Q: What is the target, and where does the binder sit?

A: It is the UPF0102 protein SAMN05216508_101206 from Eubacterium pyruvativorans. The site comprises an exposed strand near its C-terminus and its N-terminal helix, which a 66-residue minibinder meets with its own sheet and helix. All structures and outcomes here are computed predictions, not assay results.

Q: The target sequence is: MKDRKLLGDLGEEMAAGILYAEGYDILERKFRCRLGELDLILRKNGVICFCEVKTRMNGGESGPEEAVDRRKRHRIRGAAAYYLKEQHLEHAPVTFLVMGIQIMETVDPFLD

The starting binder, our first baseline, is: MLHAYVRATVRRAGGRRTIRLRLDLPATGRVYEATVTTPVPDDDTDDDLDADLVVALAEFLRVIRR

The two are predicted to dock like this:
Amino acid sequence: MKDRKLLGDLGEEMAAGILYAEGYDILERKFRCRLGELDLILRKNGVICFCEVKTRMNGGESGPEEAVDRRKRHRIRGAAAYYLKEQHLEHAPVTFLVMGIQIMETVDPFLD
Amino acid sequence: MLHAYVRATVRRAGGRRTIRLRLDLPATGRVYEATVTTPVPDDDTDDDLDADLVVALAEFLRVIRR
Repeated sequence: MKDRKLLGDLGEEMAAGILYAEGYDILERKFRCRLGELDLILRKNGVICFCEVKTRMNGGESGPEEAVDRRKRHRIRGAAAYYLKEQHLEHAPVTFLVMGIQIMETVDPFLD
Repeated sequence: MLHAYVRATVRRAGGRRTIRLRLDLPATGRVYEATVTTPVPDDDTDDDLDADLVVALAEFLRVIRR
């Protein structure tokens, strides 16, 4: 897959559907504020979940993800705090989730 | 961290594209499987696979929803 935006959008759709099937309510998608972005905001059993989605095609492993993760985690926490204040949810229990989605395309072994 | 592994096996035959999806959630032990068949346009190109995956995923997610 050559289009990184299409891959990211696909991954977010998969994550939303998977988490919905796992009993999560989807509160927001692609939330943006001056402090950062949140891929998904969900709720399950009264707990607000802030979820980052990472999608890879065919095992893409390039890049220094740990360094990006630290800076991105800081922005995620800032955006989460902003969302909680905006929605008056400062007292709600909160968790953070990273959803890693690995897409593997294979040739059908039973080709006609 | 929650990991989901999606394996897509794509087969083309008779103007149709069959995509077998298997999704594993190892942390929960759940496995979701579905087979989705979509039409392939007459003048299909190599880049249509991305669009097919989007359509197949939408149908797959509809099948696994409660």

Every swap is in the binder. In its helix, Leu53 grazes target Met57, and Leu57 rests on target Leu10 and Met14. Does p.Leu53Asn/p.Leu57Phe improve recognition?

A: No, predicted recognition worsens, and no reliable pose emerges. Added polarity or bulk may suit this hydrophobic patch poorly.

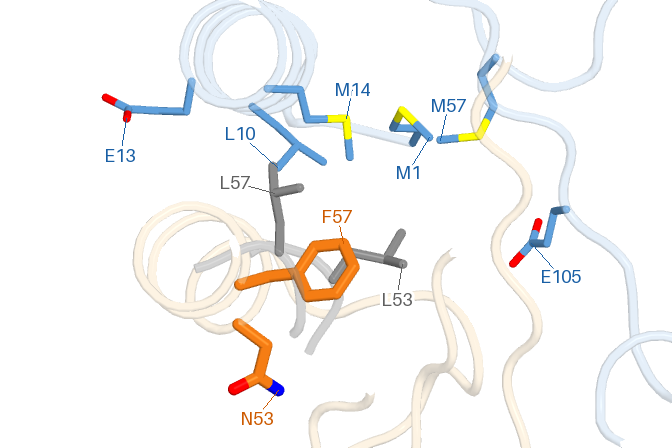
The p.Leu53Asn/p.Leu57Phe swaps (old side chains gray, new orange) near target Leu10, Met14 and Met57 (blue). Each close-up shows one of several predicted models, with close polar atoms joined by dashes; the text goes by what most predictions agree on, which may be fewer bonds.

Q: Binder Arg65 lies near the like-charged target Arg29. Is p.Leu53Glu/p.Arg65Lys an improvement?

A: No, a predicted regression, with the pose uncertain. Lysine keeps the positive charge, while glutamate may be costly in hydrophobic surroundings.

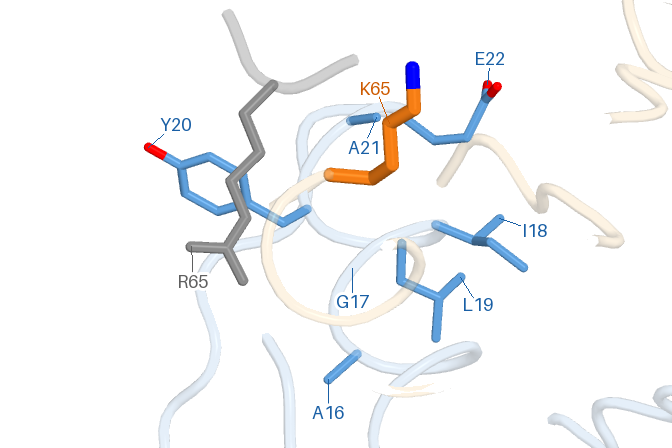
The p.Arg65Lys swap, overlaid on the earlier pose, near target Tyr20 and Ala21.

Q: Ala8, in the binder's first strand, makes backbone hydrogen bonds with target Met104 and Thr106. What is expected of p.Ala8Arg/p.Leu53His?

A: Binding is likely impaired, with no dependable placement. Every polar replacement of binder Leu53 has lost, suggesting a hydrophobic preference, though none comes alone.

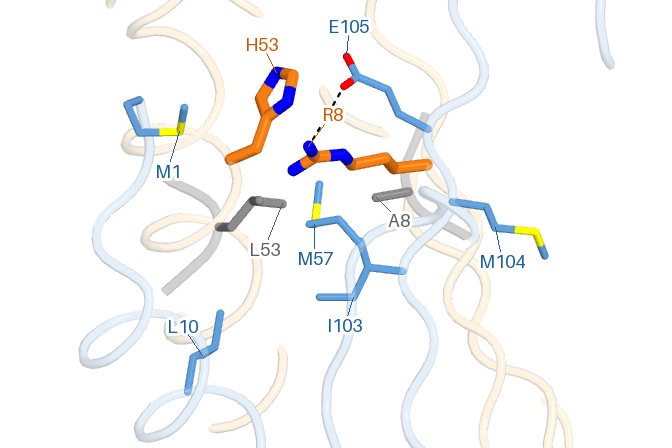
The p.Ala8Arg/p.Leu53His swaps near target Leu10, Ile103 and Met104.

Q: Binder Leu2 touches target Leu97 and Met99; the binder's terminal Arg66 has no stable partner. Is p.Leu2Tyr/p.Arg66Lys harmful?

A: No, likely neutral, so the baseline stays. Tyrosine keeps the backbone pairing and meets target Leu19 and Met99, apparently a fair exchange. Lysine remains free.

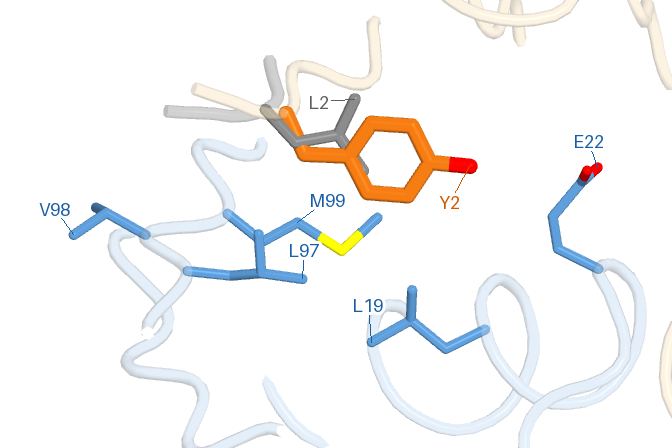
The p.Leu2Tyr swap near target Leu19, Leu97 and Met99.

Q: Leu23, in the binder's second strand, contacts target Ile18; its helical Val54 contacts target Leu6 and Leu10. Does p.Leu23Ile/p.Val54Arg improve recognition?

A: Yes, predicted recognition improves greatly, making this the baseline. Isoleucine keeps its contact, while arginine lies against target Leu10 and forms a salt bridge with Glu13. Its long stem and charged tip plausibly suit that mixed surface.

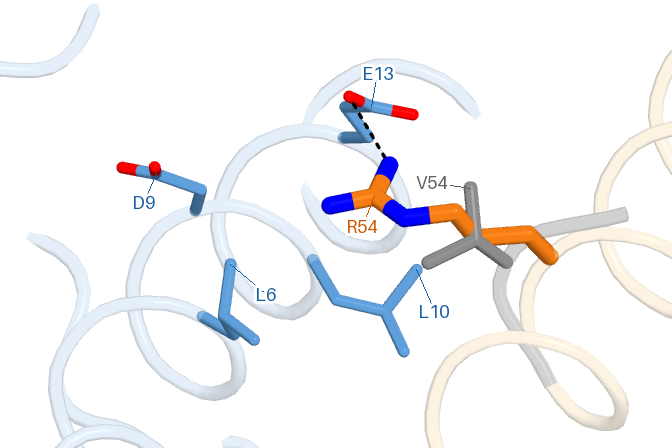
The p.Val54Arg swap near target Leu10 and Glu13.

Q: Binder Val6 touches target Met14 and Ile103; binder Arg11 touches target Leu111 and salt-bridges Asp108. Is p.Val6His/p.Arg11Trp an improvement?

A: No, a large predicted regression, without a trustworthy pose. Burying histidine or removing the bridge could be responsible.

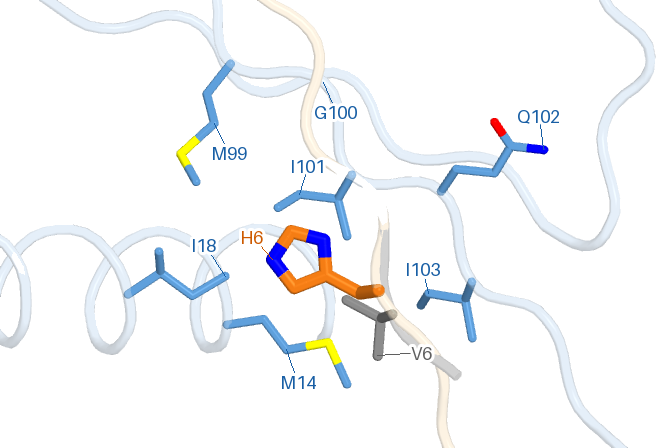
The p.Val6His swap, overlaid on the earlier pose, near target Met14 and Ile103.

Q: Binder Val10 pairs with the backbone of target Thr106 and Asp108; helical binder Phe60 covers target Gly17 and Ile18. How should p.Val10Ile/p.Phe60Tyr compare?

A: Binding is likely impaired. Isoleucine preserves the pairing, but tyrosine loses steady contact, perhaps because its hydroxyl resists burial.

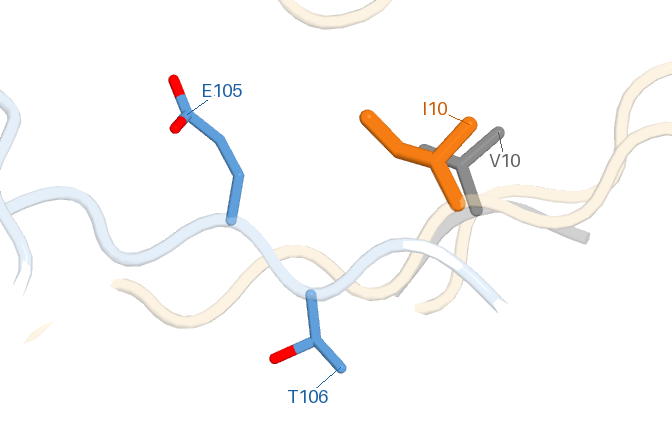
The p.Val10Ile swap near target Glu105 and Thr106.

Q: Binder Leu2 pairs with target Val98 and Gly100; binder Leu57 now touches target Glu13 and Met14. Is p.Leu2Pro/p.Leu57Arg harmful?

A: Yes, likely very harmful, leaving the pose unresolved. Proline lacks the amide hydrogen for strand pairing, and arginine may disrupt hydrophobic packing.

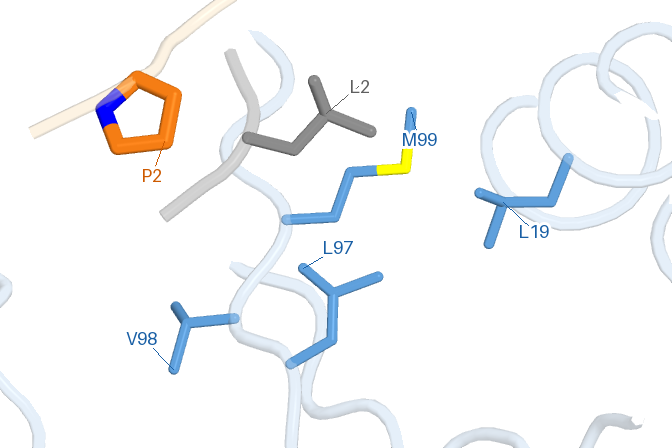
The p.Leu2Pro swap, overlaid on the earlier pose, near target Val98 and Met99.

Q: Binder Thr9 brushes target Thr106, and binder Ala13 meets target Leu111. Does p.Thr9Gln/p.Ala13His improve recognition?

A: No, predicted recognition worsens. Glutamine grazes target Met104 and histidine retains Leu111. Losses elsewhere, including binder Val6 against target Ile103, may matter more.

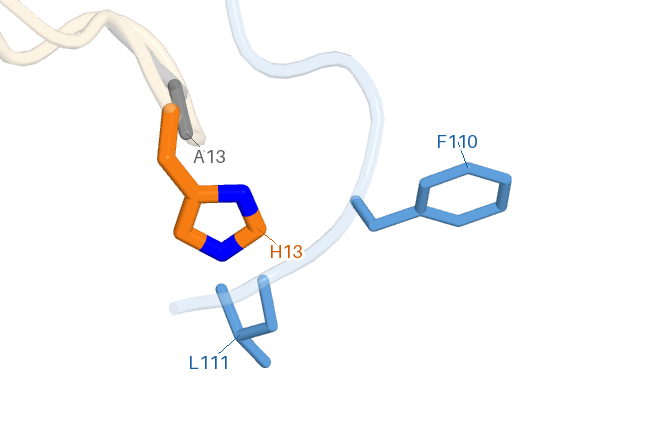
The p.Ala13His swap near target Phe110 and Leu111, old binder superimposed.

Q: Binder Tyr5 leans on target Gln102; Gly14, in a binder loop, has no steady contact. Is p.Tyr5Ser/p.Gly14Asn an improvement?

A: No, a predicted regression. Serine loses contact, probably being too short, and asparagine only skims target Asp112.

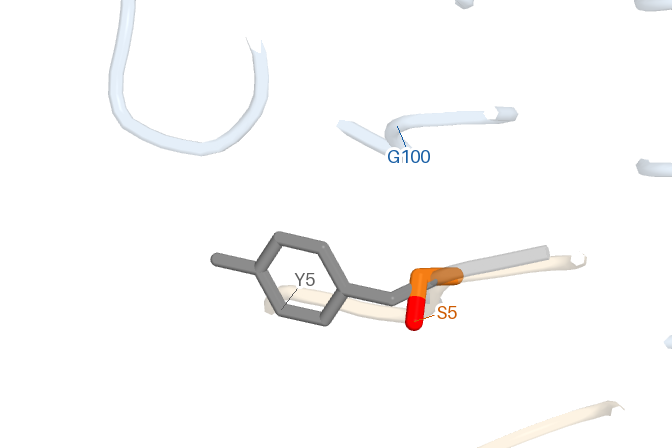
The p.Tyr5Ser swap near target Gly100, old binder superimposed.

Q: What is expected of p.Thr9Trp/p.Arg11Glu, replacing the light contact with target Thr106 and the bridge to Asp108?

A: Binding is likely impaired. The pose shifts, with tryptophan on target Met104 and glutamate brushing Thr106. Reversing the charge near target Asp108 may contribute.

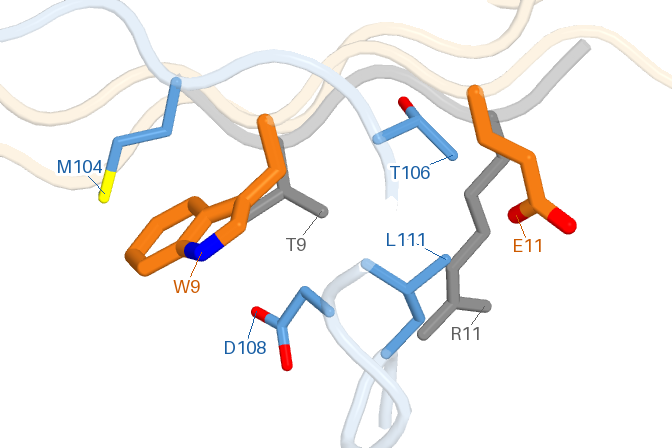
The p.Thr9Trp/p.Arg11Glu swaps near target Met104 and Asp108, old binder superimposed.

Q: Binder Ala4 makes only backbone bonds, to target Gly100 and Gln102; helical binder Asp47 lacks a partner. Is p.Ala4Arg/p.Asp47Glu harmful?

A: No, likely highly beneficial, and it becomes the baseline. The strand pairing slides by two residues. Arginine pairs with target Val98 and Gly100, lies across Leu97 and Met99, and salt-bridges Glu22. That seems the likelier cause, since the new glutamate sits near the like-charged target Asp3.

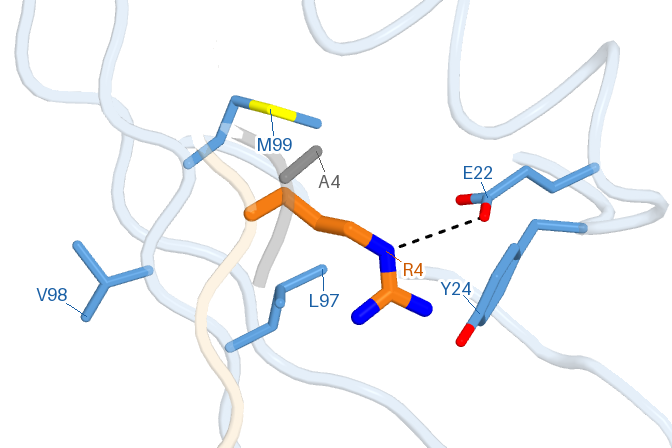
The p.Ala4Arg swap near target Glu22, Leu97 and Met99, old binder superimposed.

Q: Binder Leu25 touches target Glu22, and binder Arg54 now contacts just target Leu10. Does p.Leu25Ile/p.Arg54Gln improve recognition?

A: No, predicted recognition worsens sharply. Both contacts fade, and binder Asp46 loses its hydrogen bond to target Asp3, suggesting a less securely seated helix.

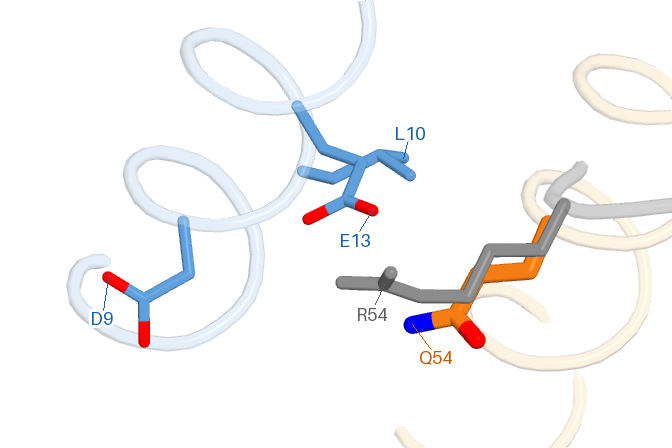
The p.Arg54Gln swap near target Asp9, Leu10 and Glu13.

Q: Binder Arg7 and Ile23 lightly touch target Gln102 and Ile18, respectively. Is p.Arg7Asp/p.Ile23Leu an improvement?

A: Yes, a predicted improvement, and both carry forward, restoring the original leucine. Their contacts remain faint and explain little, although binder Ile64 gains packing against target Ile18.

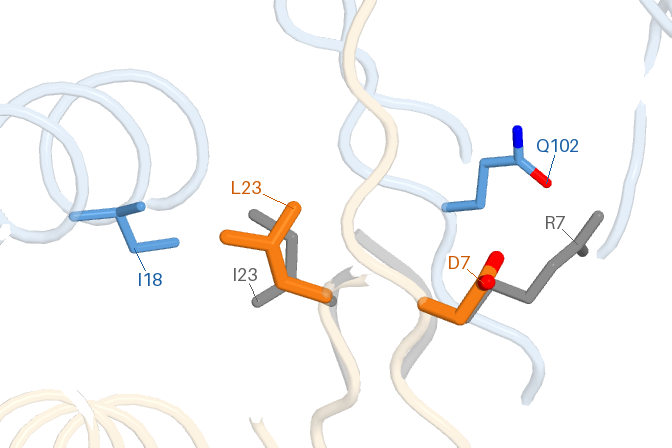
The p.Arg7Asp/p.Ile23Leu swaps near target Gln102 and Ile18.

Q: Binder Arg4 bridges to target Glu22, and helical binder Leu61 covers target Gly17 and Ile18. How should p.Arg4Ala/p.Leu61Ala compare?

A: Binding is likely much impaired. Between them, the alanines keep only backbone bonding to target Gly100, presumably lacking the reach to pack and the charge to bridge.

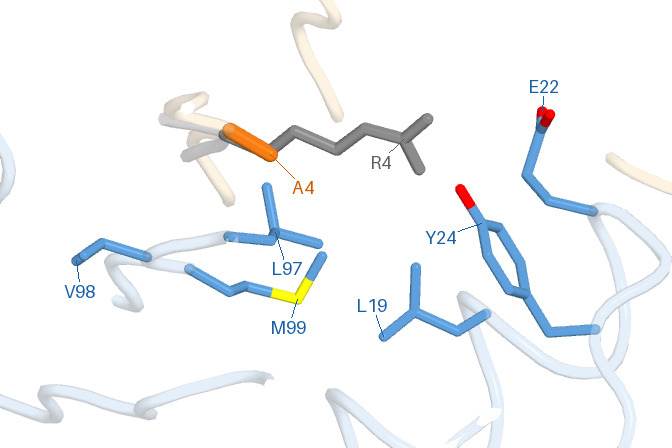
The p.Arg4Ala swap near target Glu22, Leu97 and Met99.

Q: Binder Met1 touches target Phe96 and Val98; binder Val10 pairs with target Met104 and Thr106 and touches Glu105. Is p.Met1Trp/p.Val10His harmful?

A: Yes, likely very harmful. Yet both retain those contacts, and tryptophan adds target Val68, Arg73 and Ile76. Binder Asp46 loses its bond to target Asp3, but the contacts hardly explain such a drop.

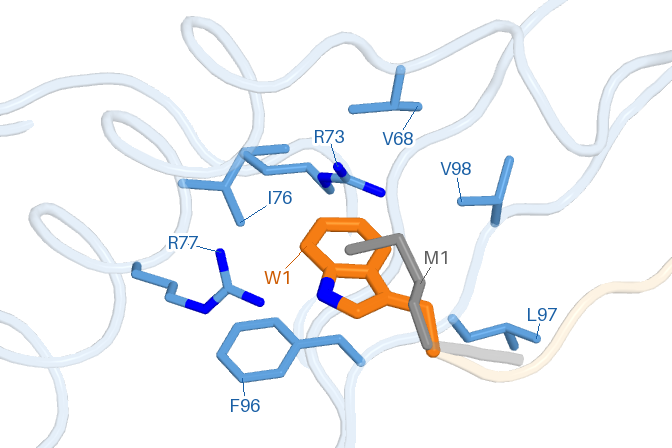
The p.Met1Trp swap near target Val68, Arg73, Ile76 and Phe96.

Q: Binder Leu2 now rests on target Leu97, and helical binder Asp50 on target Leu6. Does p.Leu2Arg/p.Asp50Ala improve recognition?

A: Yes, predicted recognition improves, giving a new baseline. Arginine keeps the packing and backbone pairing and adds a hydrogen bond to target Thr95. Alanine still meets target Leu6, plausibly suiting it better than a charge does.

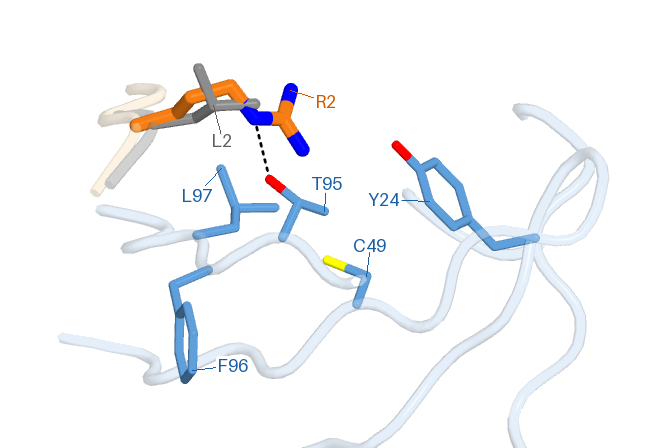
The p.Leu2Arg swap near target Thr95 and Leu97.

Q: Binder Arg4 holds target Glu22, while binder Leu57 contacts target Met14 and Ile18. Is p.Arg4Asn/p.Leu57Trp an improvement?

A: No, a large predicted regression. Asparagine keeps the pairing but loses target Glu22 and Leu97. Tryptophan retains its contacts and hydrogen-bonds to target Met14's backbone. The lost bridge or extra bulk may outweigh that.

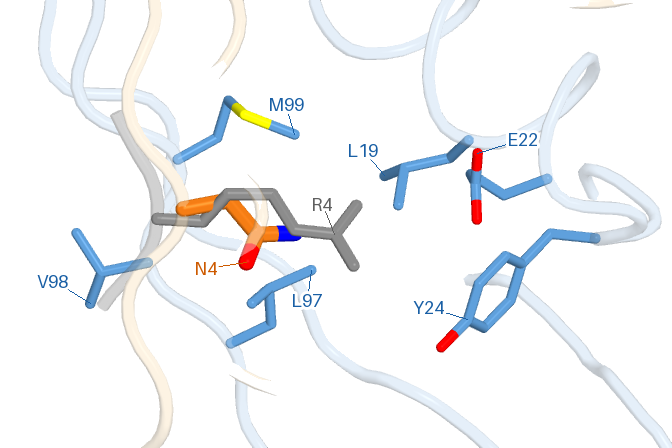
The p.Arg4Asn swap near target Glu22, Leu97 and Met99.

Q: Binder Tyr5 lies over target Gly100 and Gln102; binder Gly14 grazes target Asp108. What is expected of p.Tyr5Met/p.Gly14Gln?

A: Binding is likely comparable, so the baseline stands. Methionine keeps target Gly100 and glutamine reaches target Asp112, perhaps offsetting lost contact with Gln102.

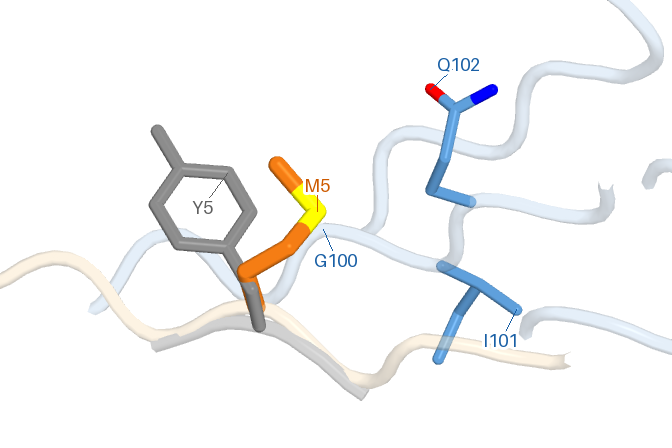
The p.Tyr5Met swap near target Gly100 and Gln102.

Q: Which variant ranks best overall?

A: The one carrying p.Leu2Arg/p.Ala4Arg/p.Arg7Asp/p.Asp47Glu/p.Asp50Ala/p.Val54Arg. It has a confidently modelled interface and is predicted to bind far better than the start.

Its sequence is: MRHRYVDATVRRAGGRRTIRLRLDLPATGRVYEATVTTPVPDDDTDEDLAADLRVALAEFLRVIRR

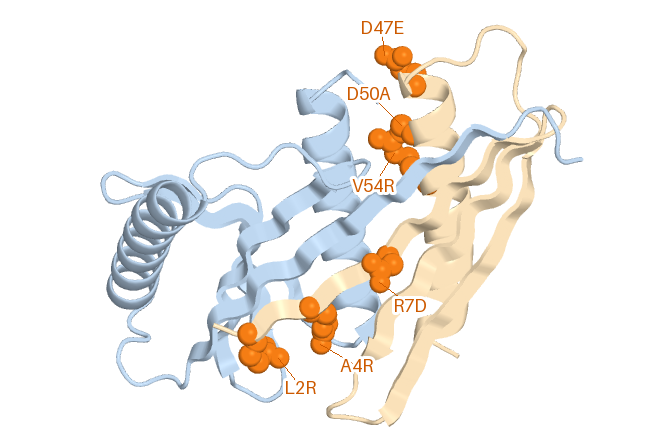
The final complex, with the target pale blue, the binder pale orange and side chains differing from the start as orange spheres.

Q: What does this target want from a binder?

A: The predictions favor a strand, binder positions 2 to 12, paired along target Phe96 to Asp108. Arginine suits position 4, crossing hydrophobic residues to reach target Glu22, and position 2, reaching target Thr95. The favored strand also has a sizeable side chain at 5, valines at 6 and 10, and alanine at 8, with methionine preceding it at 1.

On the binder helix, they favor alanine at 50, leucines at 53, 57 and 61, and phenylalanine at 60, covering target Leu6, Leu10, Met14 and Ile18. Arginine at 54 complements target Glu13.

They disfavor proline in the pairing strand, polar residues at 53, aromatics or charge at 57, and shortening binder Arg4 or Arg54. Because the swaps come in pairs, each single-position preference remains an inference.